# Designing a nanobody against riboflavin synthase

The target is riboflavin synthase from Nitrososphaerota: MFTGIIQGLAEVKSISKIRSNYKSADTKLCINLGGKLKGDLKVGDSLSINGACLTATRISKTVDFEIINETMNRTCLGLLKAGDKVNIERSLRLSDRLDGHFLLGHVDGIGTIKKIMKSPIQTKVWIRIQNKKLMSWIVPKGSIAIDGVSLTIIDIEDKDKMISVALIPHTLATTTLTLKSIGEKVNVETDIIGKYLSRHLPIK

The starting nanobody, numbered sequentially along its chain: QLQLVESGGGLVQAGGSLRLSCTASGSSILMGWFRQGPGKEREFVAVIVISNSITYYVDSVKGRFTISRDNAKNTLYLQMNSLKSEDTAVYYCAALRFSGILEEYWGKGTRVTVSS

Modelled complex:
Amino acid sequence: MFTGIIQGLAEVKSISKIRSNYKSADTKLCINLGGKLKGDLKVGDSLSINGACLTATRISKTVDFEIINETMNRTCLGLLKAGDKVNIERSLRLSDRLDGHFLLGHVDGIGTIKKIMKSPIQTKVWIRIQNKKLMSWIVPKGSIAIDGVSLTIIDIEDKDKMISVALIPHTLATTTLTLKSIGEKVNVETDIIGKYLSRHLPIK
Amino acid sequence: QLQLVESGGGLVQAGGSLRLSCTASGSSILMGWFRQGPGKEREFVAVIVISNSITYYVDSVKGRFTISRDNAKNTLYLQMNSLKSEDTAVYYCAALRFSGILEEYWGKGTRVTVSS
């Protein structure tokens, strides 16, 4: 479980297909976490990588992750290449107190950056949601995770499947979101509260 | 594990007011009120997000009902004003807890009857 408060950036070393008839995993991702983020990480531990919960399968100078086809299909992880930066969050401990929101690290789908509006106090980013179903889980003033970053929804435009989020200077300085350009894809996880409310709100 | 105890229901004249209370035995990420009218399914009324106090209401109660909570007492309130006969229902306190899985908890309900 995660909060959407990014702990640091890591570098992709490689991403490649796995040839295996016996495993559900289709892709191997190798990440250079660095000493601080790697810490006491063990095989079997989970990390959020751009909002996707992945399990470490091998730990050496780099850390390896095996990604199943369904995760590859729901995320833009397949667009990663060597040298790319990724957002990292280690799993919550029971003693943690955090200001973000509760995240599973189960990416619901992909968004595309459509507009970036900068001001001295914040950057407003418009994101088009690829899958219309996700729009039903998005609530006004609710939380959303973009590449694993917990953000507050500002505007919702249902007709165009568009949302806007505000990025404050700290978020820009500590995450990959400052590196994103118009047309780039991002991982999207909707708030569990939005999913819960959609089950109980009137249809249509 | 989580226990919810409602109070404050009763008989009230149309146009009147009632305040419902719900005391929770522990923490949650969301609390709210649902209601079940005679011969109807349980429907959403109002919720409050615990972390940031953001509220959501069903359209039929907007402007008439106000959800709030007292963090120190772990108590949820529903102030119901300008009551209508259509508001007659058993009102249930609900809470959402996350402990690795999403867990939904319900109170036993408190009856509200609005007479014309």

All structures and outcomes here are computed predictions, and none comes from an experiment.

## The target's Tyr196 helix and Phe102 loop

If the binder carries alanine 94 to glutamine and phenylalanine 98 to isoleucine, does predicted binding get stronger? Yes, far stronger. The starting design has no reliable placement on the target. Now Gln94 hydrogen-bonds to and rests against target Tyr196, while Ile98 meets the hydrophobic target residues Met1, Phe102 and Leu104. Either mutation may be responsible, and both carry forward.

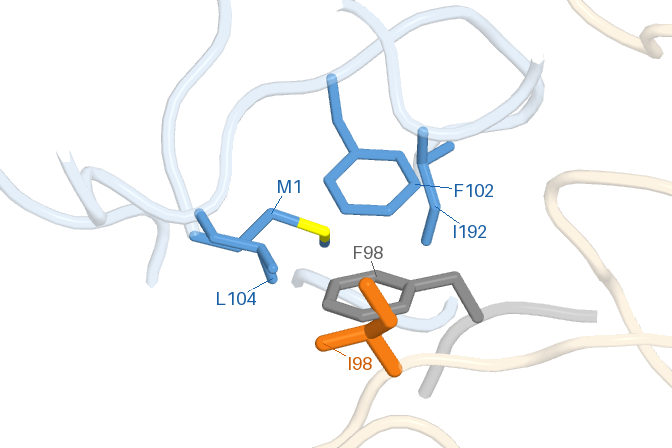
Phenylalanine 98 (gray) to isoleucine (orange), with target Met1, Phe102, Leu104 and Ile192 in blue. Dashes in these pictures mark polar contacts in a single prediction; some don't hold up in repeat predictions, and the text doesn't count them.

Which is predicted to bind more tightly, the best design so far or its variant with isoleucine 50 to arginine and glutamine 94 to alanine? The best design so far, by a wide margin. The variant cannot be placed confidently. Alanine lacks the amide that bonds to target Tyr196, though a bulky arginine may also interfere.

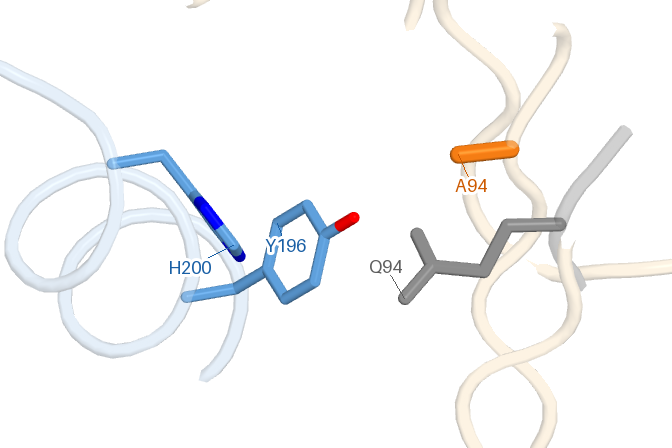
Glutamine 94 to alanine, with target Tyr196 and His200.

Does binding suffer with isoleucine 54 to valine, glutamine 94 to alanine and leucine 102 to valine? Yes, predicted binding suffers greatly. Again no dependable pose emerges. Losing Gln94 is the shared feature, which suggests that its hydrogen bond helps seat the binder.

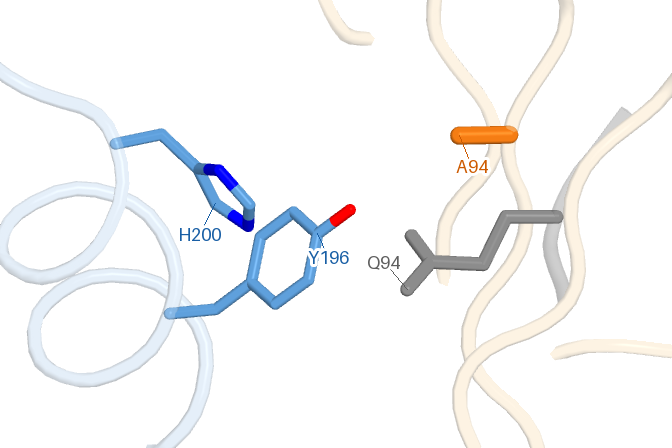
Glutamine 94 to alanine, beside target Tyr196 and His200.

Is a variant with isoleucine 50 to asparagine, serine 53 to glycine and isoleucine 98 to tyrosine going to bind worse? No, it is predicted to bind better, and all three mutations are kept. Tyr98 covers the same target residues as isoleucine, and its ring may suit that partly aromatic patch. Binder Leu102 gains target Phe102, although some packing on the helix is lost. Asn50 and Gly53 make no lasting contact but could help indirectly.

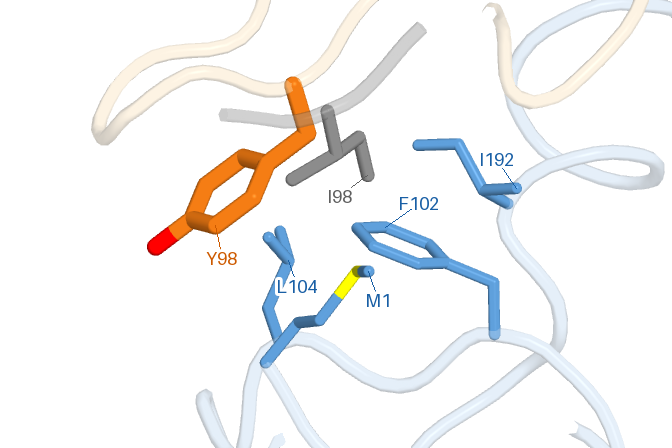
Isoleucine 98 to tyrosine, with target Met1, Phe102, Leu104 and Ile192.

If the binder carries glycine 32 to tyrosine, serine 51 to aspartate and tyrosine 98 to isoleucine, does predicted binding strengthen? No, it weakens sharply, and the pose becomes uncertain. Ile98 allows a confident pose in an earlier design, so suspicion falls on the other two. Binder Gly32 grazes target Tyr196, perhaps leaving no room for a ring.

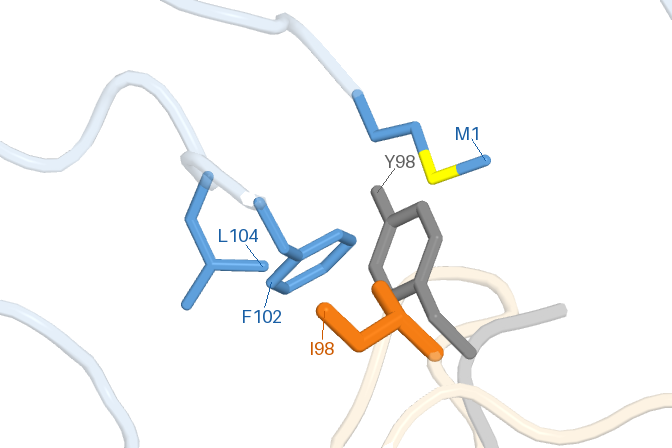
Tyrosine 98 to isoleucine, overlaid on the earlier pose, with target Met1, Phe102 and Leu104.

## Around target Ile192 and Ile193

Compare a variant carrying isoleucine 54 to tyrosine, isoleucine 101 to glutamate and leucine 102 to valine with the best design so far: which binds more tightly? Neither; their predictions look equivalent. Tyr54 reaches target Val139 and Ile193, while binder Tyr56 trades Ile193 for Leu201. Val102 adds target Ile192, and Glu101 makes no stable contact. The mutations are not kept.

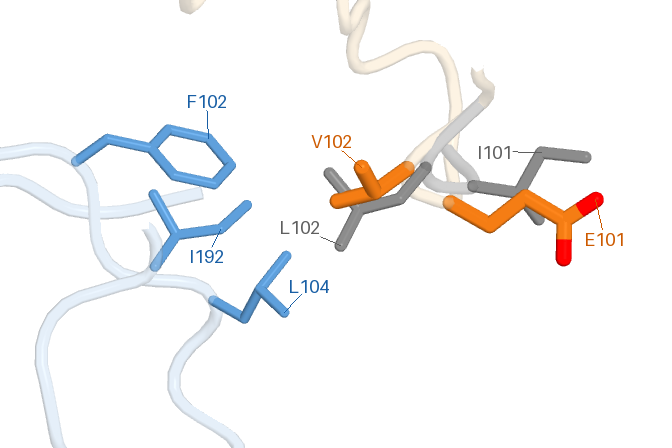
Leucine 102 to valine and isoleucine 101 to glutamate, with target Phe102, Leu104 and Ile192.

Does binding suffer with isoleucine 54 to tyrosine, leucine 102 to valine and glutamate 103 to threonine? No, it is predicted to hold steady, and nothing carries forward. Tyr54 makes the same new contacts, while Val102 exchanges target Leu104 for Ile192. Neither side chain at binder position 103 engages the target.

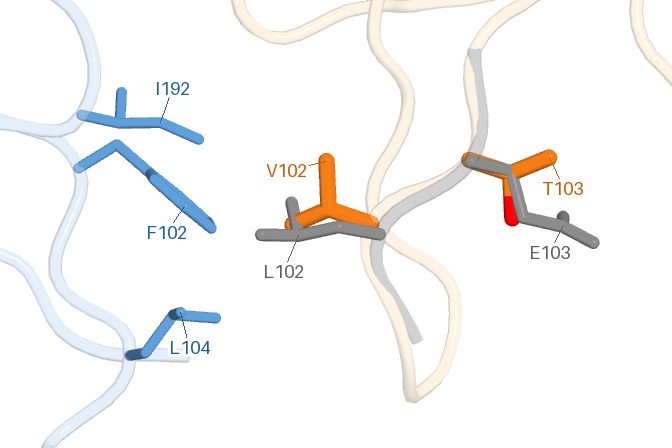
Leucine 102 to valine and glutamate 103 to threonine, with target Phe102, Leu104 and Ile192.

Is a variant with serine 28 to threonine and leucine 102 to valine going to bind worse? No, about equally in the prediction, so the best design so far stays. Binder position 28 remains unengaged, and Val102 holds target Phe102 and Leu104 while adding Ile192. This greasy patch seems to accept either aliphatic side chain.

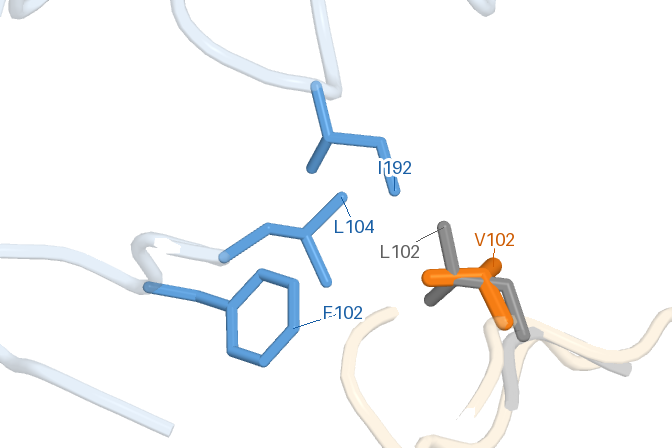
Leucine 102 to valine, with target Phe102, Leu104 and Ile192.

## The target loops at His101 and Val139

If the binder carries glycine 32 to isoleucine and serine 51 to arginine, does predicted binding get stronger? No, it becomes far weaker. Ile32 presses on target Tyr196 and Arg51 on target Gly100 and His101, where the small originals only brush the surface. The pose shifts, and binder Leu30 and Phe44 lose Tyr196, suggesting that added bulk displaces useful packing.

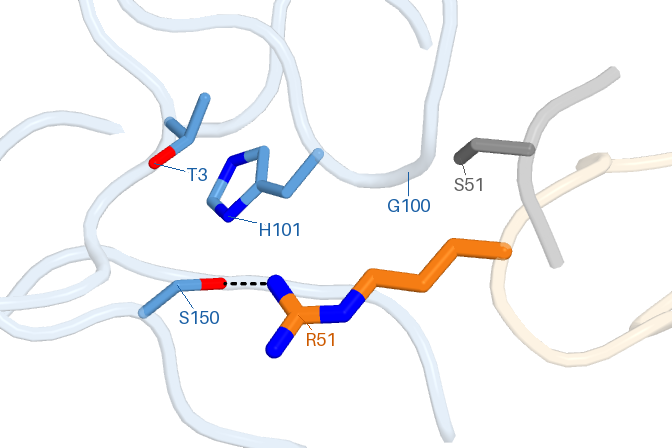
Serine 51 to arginine, with the old binder overlaid on the new pose, near target Thr3, Gly100, His101 and Ser150.

Which binds more tightly, the best design so far or a variant with valine 49 to alanine, serine 51 to arginine and leucine 96 to arginine? The prediction strongly favors the best design so far. Ala49 scarcely reaches target Ile193, which valine covers, and Arg51 lies against target Leu98 and His101. Arg96 meets target Tyr196 but brings positive charge near Arg199. Lost packing and repulsion are both plausible costs.

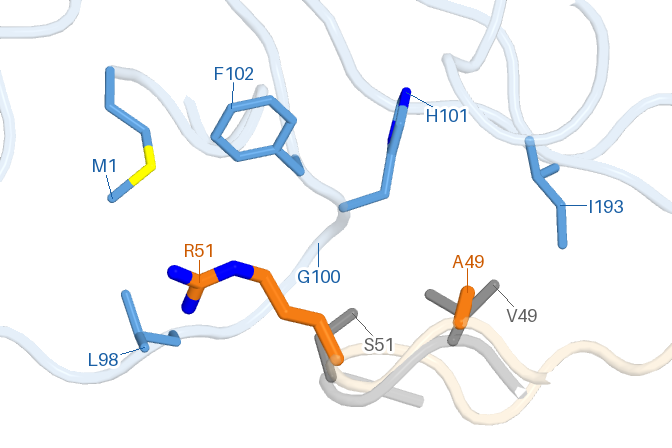
Serine 51 to arginine and valine 49 to alanine, with target residues including Leu98, His101 and Ile193.

Does binding suffer with isoleucine 29 to phenylalanine and tyrosine 56 to isoleucine? Yes, predicted binding suffers greatly. Tyr56 spans target Val139, Ile193 and Leu197, whereas isoleucine retains only Leu197. Phe29 adds target Ile192, but binder Leu102 loses target Phe102. Reduced coverage at 56 or crowding at 29 could be responsible.

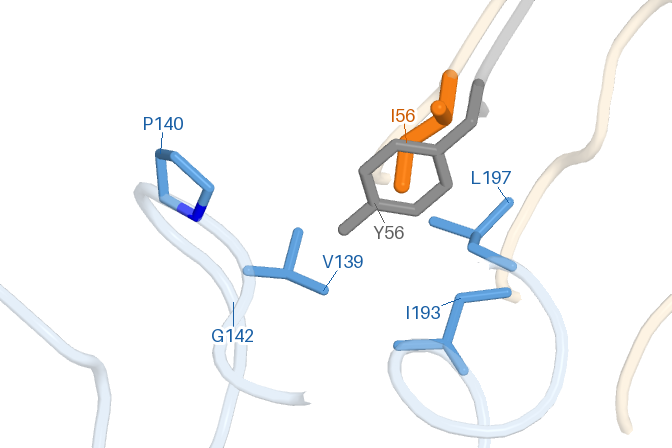
Tyrosine 56 to isoleucine, with target residues including Val139, Ile193 and Leu197.

Is a variant with serine 28 to threonine, isoleucine 54 to phenylalanine and glutamate 103 to threonine going to bind worse? No, it is predicted to bind better, and all three carry forward. Unlike isoleucine, Phe54 settles on target Val139 and Ile193, while binder Tyr56 trades Ile193 for Leu201. Neither threonine makes a persistent contact, so the ring is the likeliest contributor. Tyrosine reaches the same residues without a gain, perhaps because of its hydroxyl or its accompanying mutations.

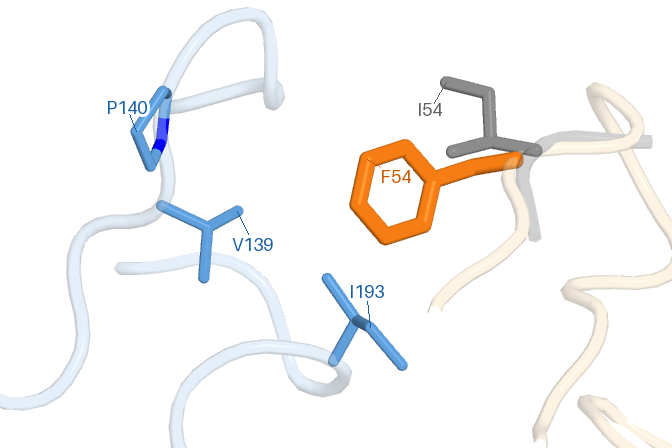
Isoleucine 54 to phenylalanine, with target Val139, Pro140 and Ile193.

## The target surface from Tyr196 to Leu201

If the binder carries tyrosine 56 to phenylalanine and leucine 96 to aspartate, does predicted binding strengthen? No, it weakens. Phe56 keeps target Leu197 and Leu201, and Asp96 gains packing on target Tyr196 and a salt bridge to Arg199. These contacts do not explain the decline, though stripping water from a carboxylate may cost more than the bridge returns.

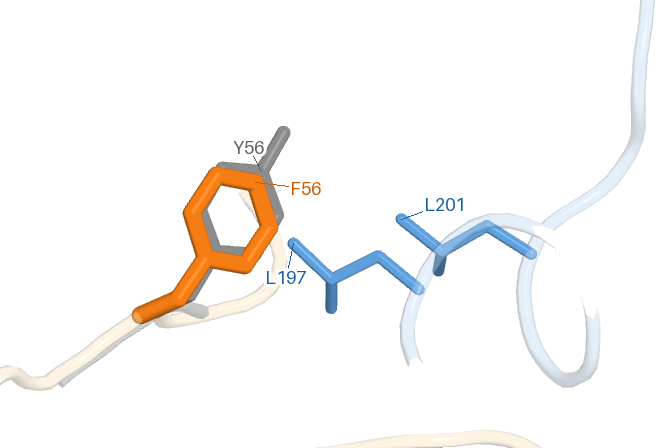
Tyrosine 56 to phenylalanine, with target Leu197 and Leu201.

Compare a variant carrying phenylalanine 54 to valine, glutamine 94 to alanine and tyrosine 98 to phenylalanine with the best design so far: which is predicted to bind more tightly? The best design so far, by a large margin. Val54 loses target Val139 and only skims Ile193. Ala94 gives up the hydrogen bond to target Tyr196, although binder Glu104 forms one instead. Phe98 preserves tyrosine's contacts.

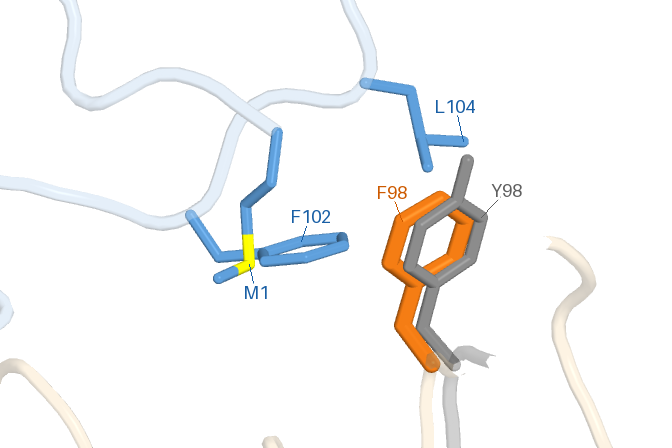
Tyrosine 98 to phenylalanine, with target Met1, Phe102 and Leu104.

Does binding suffer with leucine 96 to phenylalanine and glutamate 104 to glutamine? Yes, predicted binding falls steeply. Binder Glu104 forms a salt bridge with target Arg199 and a hydrogen bond with His200, and neutral glutamine keeps neither. The charge probably matters, but Phe96, newly against target Tyr196, may also contribute to the loss.

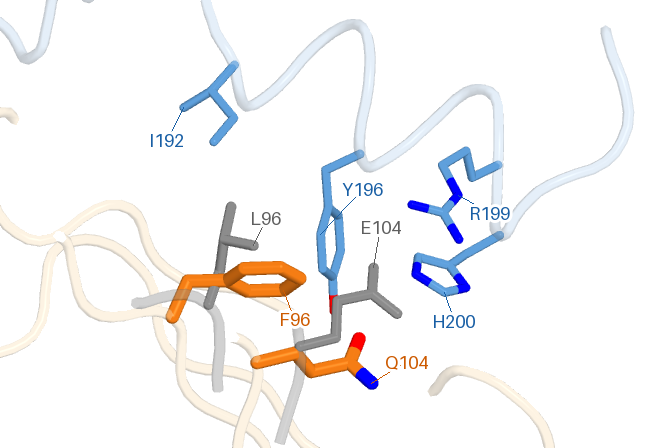
Glutamate 104 to glutamine and leucine 96 to phenylalanine, with target Ile192, Tyr196, Arg199 and His200.

Is a variant with glutamine 94 to alanine and tyrosine 98 to phenylalanine going to bind worse? Yes, it is predicted to be worse. Phe98 keeps its neighbors, but target Tyr196 loses the Gln94 bond and packing from binder Phe44, again bonding to Glu104 instead. The same pair fares far worse when Val54 accompanies it, which supports a contribution from Phe54.

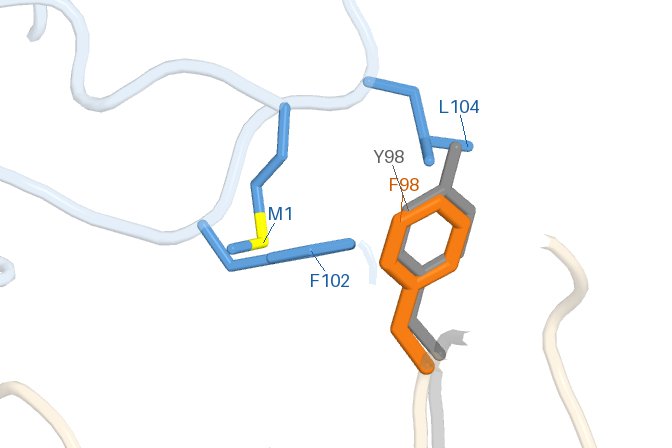
Tyrosine 98 to phenylalanine, beside target Met1, Phe102 and Leu104.

If the binder carries phenylalanine 54 to valine, glutamine 94 to alanine and leucine 102 to valine, does predicted binding get stronger? No, it weakens. Ring packing at 54 and the Gln94 hydrogen bond disappear, and Val102 loses target Leu104. The contacts leave unclear why this drop is milder than in the previous variant pairing Val54 with Ala94.

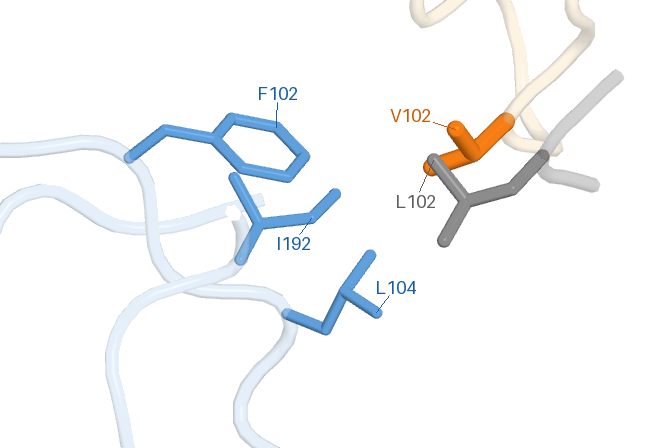
Leucine 102 to valine, with target Phe102, Leu104 and Ile192.

## The whole interface

The best design overall, predicted to bind far better than the start, is: QLQLVESGGGLVQAGGSLRLSCTASGSTILMGWFRQGPGKEREFVAVIVNSNGFTYYVDSVKGRFTISRDNAKNTLYLQMNSLKSEDTAVYYCQALRYSGILTEYWGKGTRVTVSS

It differs from the start by Thr28, Asn50, Gly53, Phe54, Gln94, Tyr98 and Thr103, and its interface is modelled with confidence.

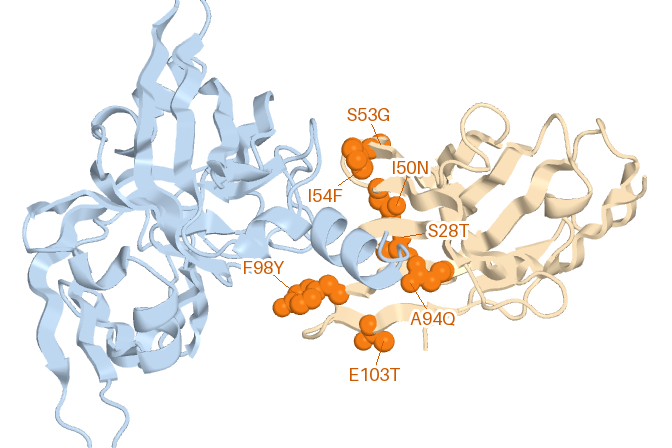
The final complex, with the target pale blue, the binder pale orange and the changed side chains as orange spheres.

The predictions favor broad hydrophobic coverage with well-placed polar anchors. Binder Gln94 offers an amide to target Tyr196, which is surrounded by binder Leu30, Phe34, Phe44 and Val47. Binder Glu104 supplies a carboxylate to target Arg199 and His200.

Aromatic rings are favored at binder position 54, against target Val139 and Ile193; at 56, against Leu197 and Leu201; and at 98, against Met1, Phe102 and Leu104. Aliphatic side chains complete the surface, with binder Val49 on target Ile193 and binder Ile29 and Leu102 on target Phe102.

Although the evidence comes from combined mutations, the predictions disfavor removing either polar anchor, shrinking binder positions 49, 54 or 56, enlarging Gly32 or Ser51, and placing a charge or a ring at 96.